The target is a eukaryotic cyclin-dependent kinases regulatory subunit, a small protein that partners the kinases driving the cell cycle. The site is a patch of beta sheet, rich in hydrophobic and aromatic side chains, together with the loops around it.

The target sequence: MSVKDIYYSPRYADDAGEYEFRHVILPKDIAKKVPQRLMSEPEWRNLGVQQSQGWVHYLRHGPEPHILLFRKKVK

The starting binder, a 121-residue nanobody: EVQLLESGGGLVQPGGSLRLSCAASGFTLRFSIMSWVRQAPGKGPEWVSGIIWIIGYTYYAASVKGRFTISRDNSKNTLYLQMNSLRAEDTAVYYCARHNLLTGSDALDPRGQGTLVTVSS

Modelled complex:
């Protein structure tokens, strides 16, 4: 139930084209498991987030940690 | 120069409605999470609602969910908060704030004098 409710935003690039960004929105039951720090790749995969390699959890939105902020360096 | 200007506050009875506006200038909102934050007299700031600007995703504090609606108008560079079913505990100065997704800072950056909402019978 909960893993299927994970929302993956479209990717978007910064103006310089150096990074792509994506927001991943967790349902409430999964969100309660998010630590109060940035997560490693195994950690966010263990929460059920499925995306290609290279995405880094780079920023926390403190008021609502269920919004995971990812970026990926463009080759 | 970055500027945020809040407006739309006022005196309203319990159960009433108000619509707040936040006009933004001096920066692109595309790479922002925009938020409403309120501060009641004698209390610390309380985050109310946020929107991820580029995708339009909205989210709310439990205390306001179902009563408040955050929205945006890209053409006017303006953030809104529709407040319905207002209660006395909603009395506060309301500020809009920006979380810049490009800088990597966790801090919200409130900017303006705010707009006062008073809910009293």
């Amino acid at each position: 139930m909960s893993v299927k409710d994970i929302y993956y935003s479209p990717r978007y690039a910064d103006d310089a084209g150096e990074y792509e960004f994506r927001h991943v929105i967790l349902p409430k039951d999964i969100a309660k498991k998010v630590p109060q720090r940035l997560m490693s790749e195994p950690e966010w995969r263990n929460l059920g987030v499925q995306q290609s390699q290279g995405w880094v959890h780079y920023l926390r939105h403190g008021p609502e940690p269920h919004i995971l902020l990812f970026r990926k360096k463009v080759k | 120069e970055v500027q945020l200007l809040e407006s739309g506050g006022g005196l309203v009875q319990p159960g009433g409605s108000l619509r707040l506006s936040c006009a933004a200038s001096g920066f692109t909102l595309r790479f922002s999470i925009m938020s409403w934050v309120r501060q009641a007299p004698g209390k610390g700031p309380e985050w109310v609602s946020g929107i991820i600007w580029i995708i339009g995703y909205t989210y709310y504090a439990a205390s306001v969910k179902g009563r408040f609606t955050i929205s945006r108008d890209n053409s006017k560079n303006t953030l809104y908060l529709q407040m319905n079913s207002l209660r006395a505990e909603d009395t506060a100065v309301y500020y809009c704030a920006r979380h810049n997704l490009l800088t990597g800072s966790d801090a919200l950056d409130p900017r303006g004098q705010g707009t006062l909402v008073t809910v009293s019978s």

The target's strands contribute Phe21, His23, Ile25, Ile67 and Leu69, and its loops add residues from Tyr7 to Asp15 and from Tyr58 to His66. Numbering runs sequentially along each chain, with no antibody scheme. All structures and binding effects here are predicted by computer, not measured in a lab. Each step makes swaps in the working design, the best nanobody so far, and only improvements carry forward.

How do Arg30Ile and Asp106Leu alter the way the binder recognises the target? Arg30, in CDR1, grazes target Tyr12 and Ala13, while Asp106, in CDR3, grazes target Leu59 and Arg60. Predicted recognition worsens, and the variant has no reliable placement on the target. Both swaps trade charge for grease at the rim, where water may favor polar groups.

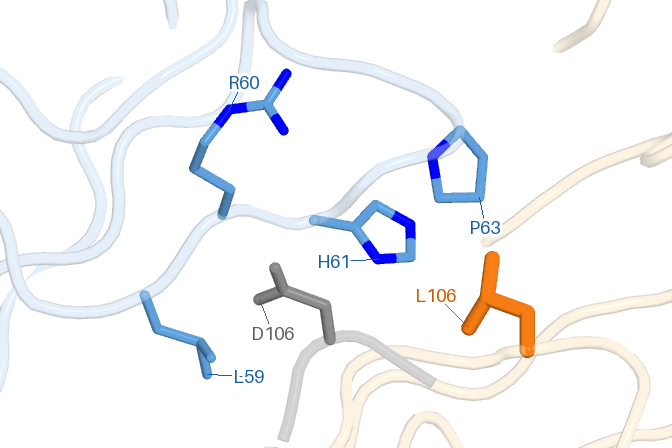
Asp106Leu is overlaid on the earlier pose, with the old side chain gray, the new one orange, and target Leu59, Arg60, His61 and Pro63 blue. These views use one predicted model apiece and draw its polar contacts as dashes; the text follows the consensus of the predictions, so the two can differ.

Should Asp106Asn, at that same lightly engaged position, be avoided? Not necessarily; it is predicted to be about neutral, and the working design stays put. Asparagine brushes target Leu59 and Arg60 just as aspartate does, so the negative charge seems dispensable.

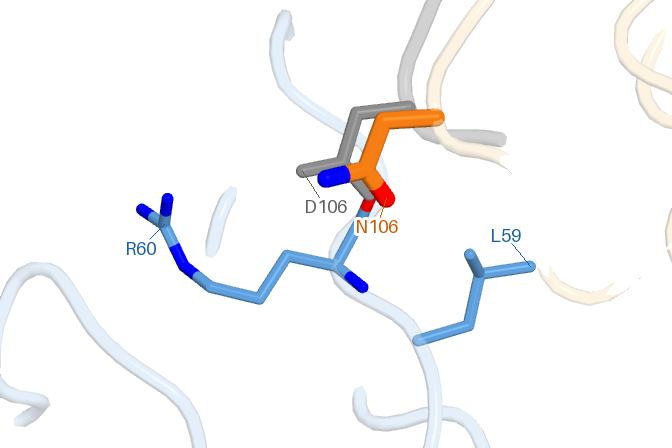
Asp106Asn is shown beside target Leu59 and Arg60.

Ile33Gln with Ile52Leu: good idea or bad idea for binding? Ile33, in CDR1, rests on target His61, and Ile52, in CDR2, on target His23 and Ile67. Bad idea; predicted binding drops. No dependable complex emerges. Glutamine adds polarity and leucine moves a branch point, and either could spoil a close fit.

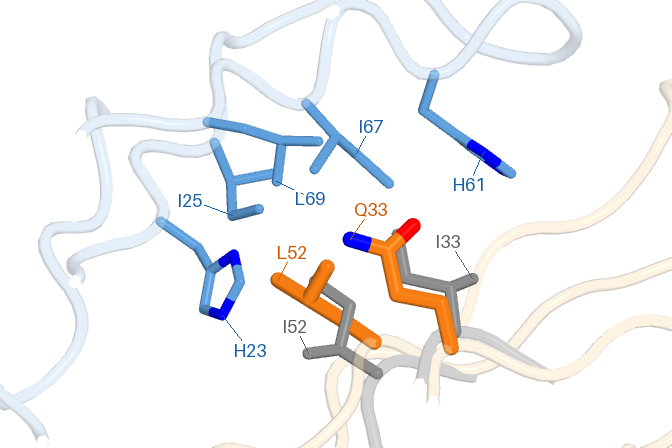
Ile33Gln and Ile52Leu are overlaid on the earlier pose near target His23, His61 and Ile67.

Is there any binding benefit from Leu29Ala and Phe31Tyr in CDR1? Leu29 has no lasting contact, whereas Phe31 lies against target Tyr12, Ala13 and Asp14. None; the pair is a predicted liability. The binding geometry becomes uncertain. The added hydroxyl may fit poorly, or the smaller alanine may loosen the binder's loop.

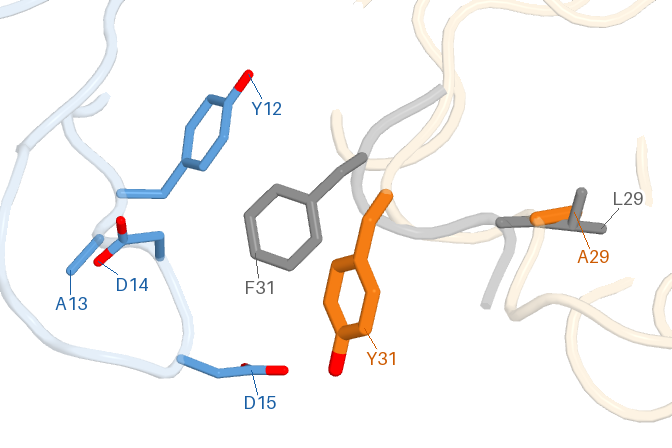
Phe31Tyr and Leu29Ala are overlaid on the earlier pose near target Tyr12, Ala13 and Asp14.

Do Arg30Trp and Tyr57Phe leave affinity intact? Arg30 skims target Tyr12 and Ala13, and Tyr57, in CDR2, leans on target Ile25 and Ile67. No, predicted affinity drops. With no trustworthy structure, the cost of a bulky tryptophan can't be separated from that of a lost hydroxyl.

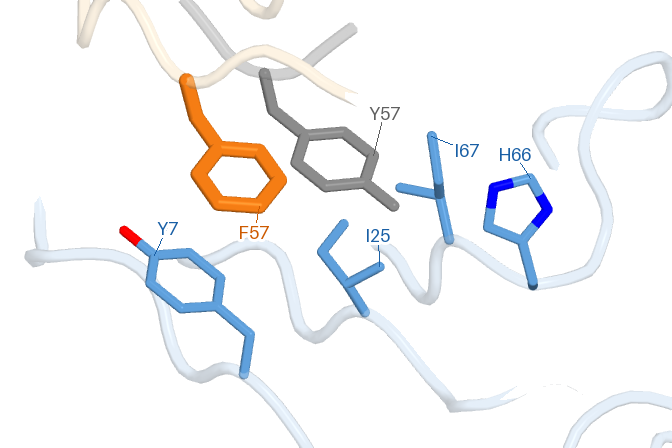
Tyr57Phe is shown with target Tyr7, Ile25, His66 and Ile67.

Does Thr103Ile improve binding? Thr103 sits in CDR3 and makes no consistent contact with the target. No, it makes predicted binding worse, and the nanobody's placement becomes unclear. The contacts don't explain this result.

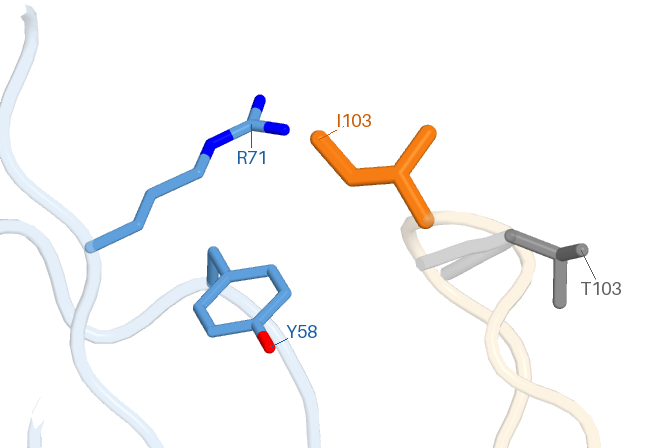
Thr103Ile is overlaid on the earlier pose near target Tyr58 and Arg71.

How do Tyr59Asn and Leu102Tyr alter recognition? The binder's Tyr59, in CDR2, hydrogen-bonds to target His61 and lies against His61, Glu64 and Ile67. Its Leu102, in CDR3, meets target Phe21. Modelled recognition worsens, with no convincing bound arrangement. One swap removes a ring and the other adds one, so either could upset the packing.

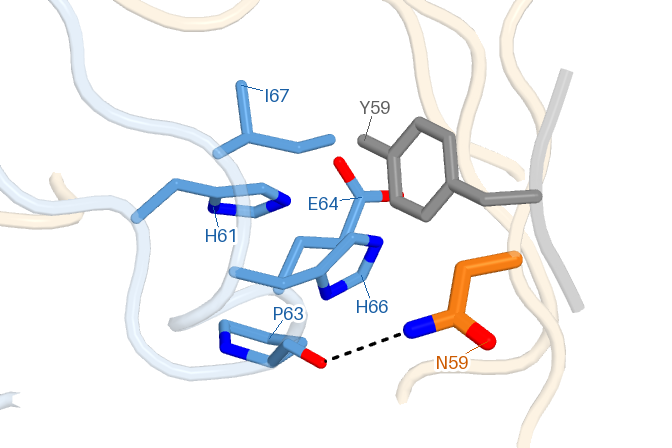
Tyr59Asn is shown with target His61, Glu64 and Ile67.

Should Ile55Phe be avoided? Ile55, in CDR2, sits against target Ser9. Yes, predicted binding drops. The new contacts can't be read reliably, but a rigid ring may be too large for the space beside this target loop.

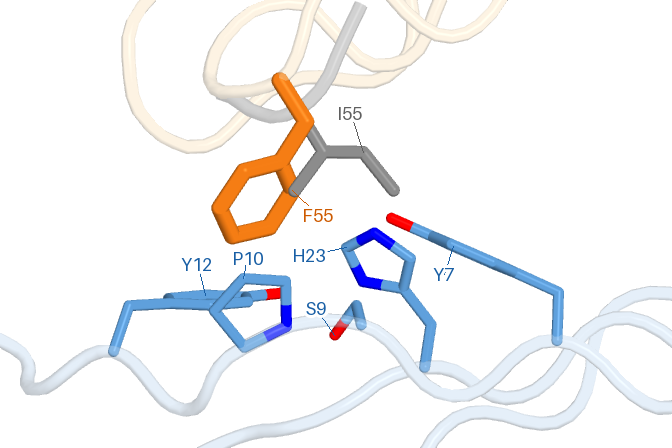
Ile55Phe is shown with target Tyr7, Ser9, Pro10 and Tyr12.

Tyr57His with Leu108Ile: good idea or bad? Tyr57 covers target Ile25 and Ile67, while Leu108, in CDR3, has no regular partner on the target. Bad idea; computed binding falls, and the pose is unresolved. Histidine, smaller and more polar, may cover the isoleucines less well. Both replacements for Tyr57 lose ground, though neither comes alone.

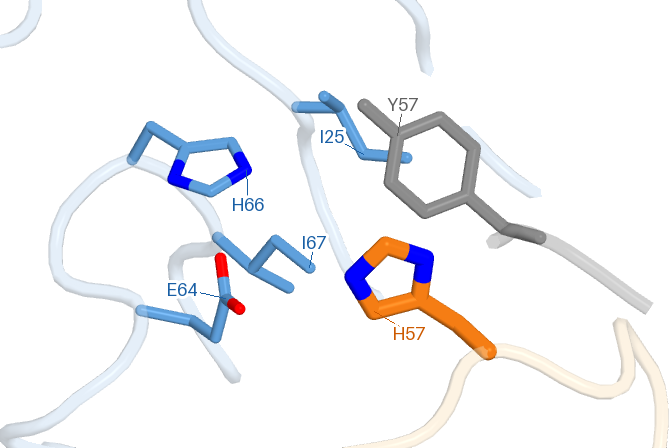
Tyr57His is shown with target Ile25, His66 and Ile67.

Any binding benefit from Ile52Tyr and Asp106Trp? Ile52 nestles against target His23 and Ile67, and Asp106 just reaches target Leu59 and Arg60. None; together they are predicted to hurt. No clear docking results. Both add considerable bulk, and crowding seems especially plausible at binder position 52, which already meets the sheet.

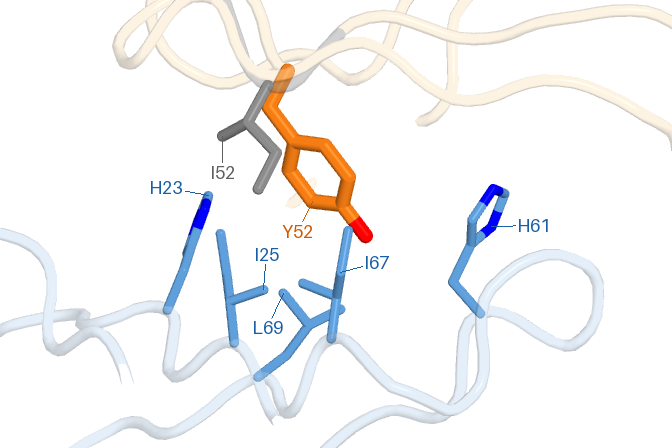
Ile52Tyr is shown with target His23, Ile25 and Ile67.

Does Leu102Asp leave affinity intact? Leu102 presses on the ring of target Phe21. No, expected affinity drops. The complex is too uncertain to inspect, but a carboxylate is costly to pull out of water and probably makes a poor partner for that nonpolar ring.

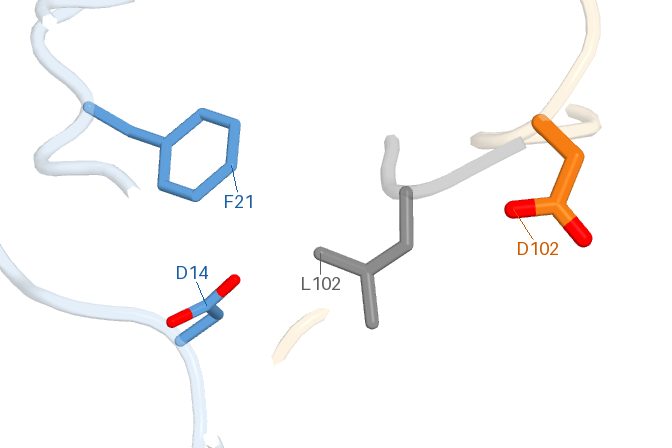
Leu102Asp is overlaid on the earlier pose near target Asp14 and Phe21.

Do His99Met and Asp106Asn improve binding? His99, in CDR3, contacts target Leu59 and His61 and hydrogen-bonds to the latter, while Asp106 brushes target Leu59 and Arg60. Yes, predicted binding improves, and both swaps enter the working design.

Met99 keeps both packing partners without the hydrogen bond, Asn106 has no persistent contact, and the binder's Ile33 now reaches target Leu69. Since Asp106Asn alone is neutral, methionine is the likely source of the gain. Its flexible, nonpolar chain may fit here better than a rigid, polar ring.

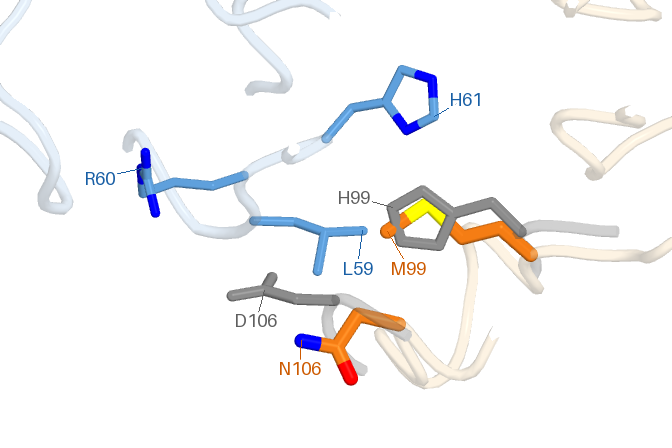
His99Met and Asp106Asn are shown with target Leu59, Arg60 and His61.

How do Ile54Phe and Tyr59Asn alter recognition? Ile54, in CDR2, rests on target Tyr12, and Tyr59 spans target His61, Glu64 and Ile67, with a hydrogen bond to His61. Predicted recognition improves greatly, and both swaps carry forward.

Phe54 touches target Pro10 as well as Tyr12. Asn59 gives up the tyrosine's broad footprint and concentrates on target Glu64, with a new hydrogen bond. Elsewhere, the binder's Phe31 loses target Asp14. An amide is a natural hydrogen-bond donor to a carboxylate, but this step alone can't divide the credit.

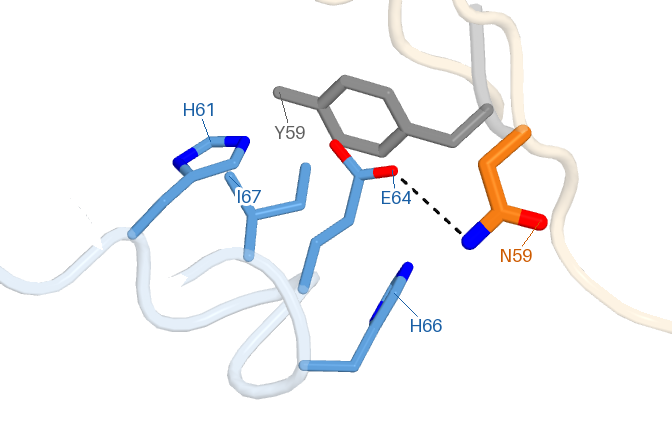
Tyr59Asn is shown among target His61, Glu64, His66 and Ile67.

Should Asn59Thr with Gly104Glu be avoided? Asn59 hydrogen-bonds to target Glu64, and Gly104, in CDR3, lightly touches target Tyr58, Leu59 and Arg71. Yes, predicted binding drops sharply. Yet Thr59 keeps the hydrogen bond and Glu104 gains a salt bridge to target Arg71, so the contacts don't account for the loss. Perhaps CDR3 needs glycine's backbone freedom, or the branched threonine fits less comfortably.

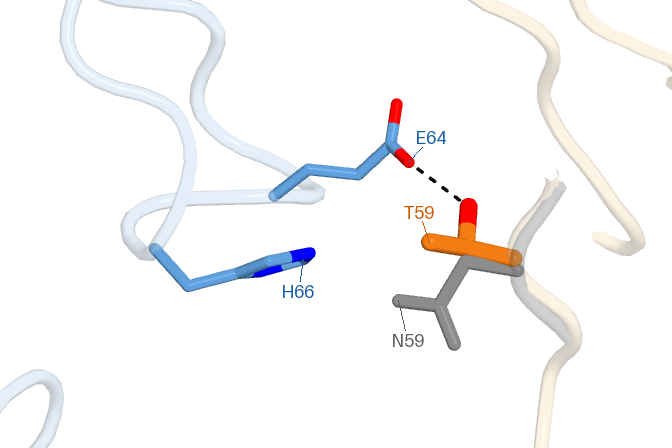
Asn59Thr is shown with target Glu64 and His66.

Ser35Thr with Asn100Ile: good idea or bad? Ser35, in CDR1, only skims target His61, as Asn100, in CDR3, does target Leu59. Bad idea; predicted binding falls steeply, and no credible pose remains. Both swaps add branching next to the backbone, which might distort the binder around its contact residues.

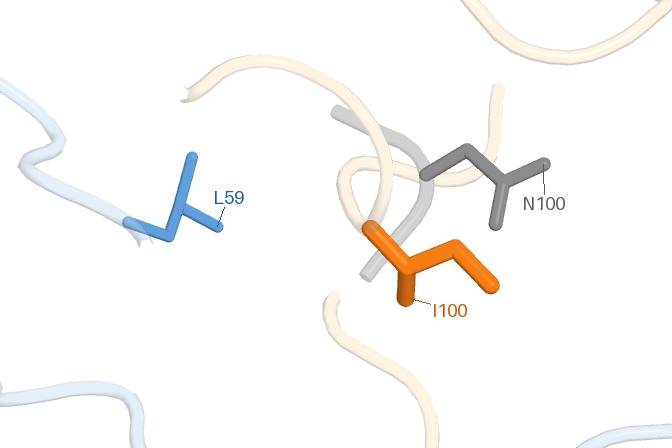
Asn100Ile is shown beside target Leu59.

Any binding benefit from Phe54Ile, which restores the original residue? Phe54 lies against target Pro10 and Tyr12. Yes, a predicted benefit, and the swap is kept. Ile54 touches only Tyr12, so the ring's extra contact apparently doesn't pay for its bulk.

This also isolates Tyr59Asn as the source of the earlier large gain. Its poor showing alongside Leu102Tyr now points toward the tyrosine at binder position 102, although that variant also lacks Met99 and Asn106.

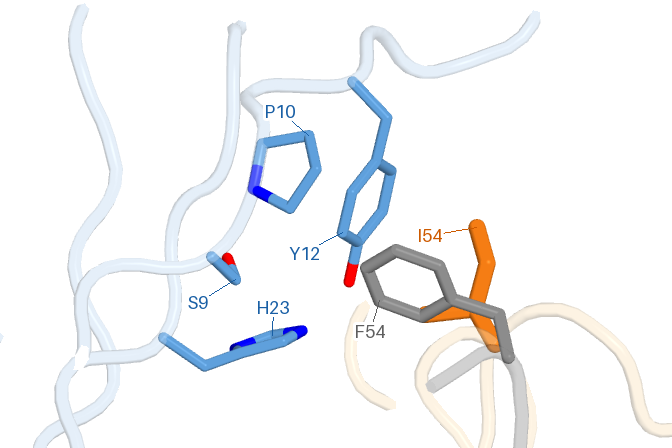
Phe54Ile is shown with target Ser9, Pro10, Tyr12 and His23.

The best design overall carries Tyr59Asn, His99Met and Asp106Asn. It is predicted to bind far better than the start, with moderate confidence in its modelled interface.

Its sequence: EVQLLESGGGLVQPGGSLRLSCAASGFTLRFSIMSWVRQAPGKGPEWVSGIIWIIGYTNYAASVKGRFTISRDNSKNTLYLQMNSLRAEDTAVYYCARMNLLTGSNALDPRGQGTLVTVSS

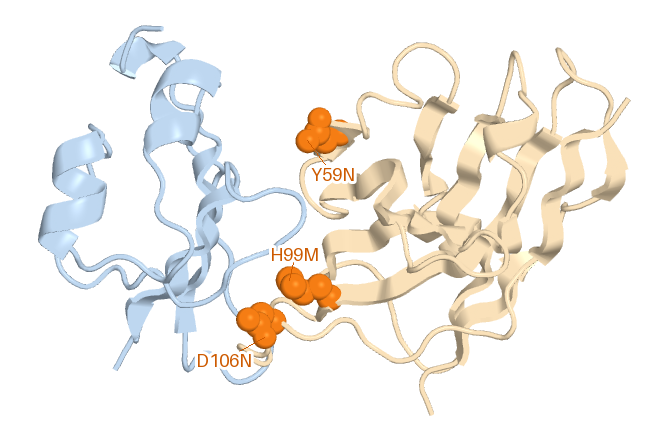
The final complex shows the target in pale blue and the binder in pale orange, with orange spheres for side chains that differ from the start.

For this target, the predictions favor a largely hydrophobic binding face with a few well-placed hydrogen bonds. The gains come from a short amide at binder position 59, bonding to target Glu64, and most likely from a flexible nonpolar chain at 99, against target Leu59 and His61.

Medium-sized aliphatic residues supply much of the rest. The binder's Ile33 meets target His61 and Leu69, its Ile52 meets Ile67, its Ile54 meets Tyr12, its Ile55 meets Ser9, and its Leu102 meets Phe21 and Asp14. Binder Leu101, never swapped, covers target Leu69 and makes a backbone hydrogen bond to target Tyr58. Aromatics complete the face, with Phe31 on target Tyr12, the untested framework Trp47 on target Pro63 and Glu64, and Tyr57 on target Ile25 and Ile67, hydrogen-bonding to target His66.

The predictions disfavor phenylalanine at binder positions 54 and 55, aspartate at 102 and isoleucine at 103. Paired swaps suggest, less firmly, keeping 106 small and polar, keeping Tyr57 and Gly104, and avoiding extra bulk at 35, 52 and 100. An added contact, even a salt bridge, is no guarantee of better predicted binding.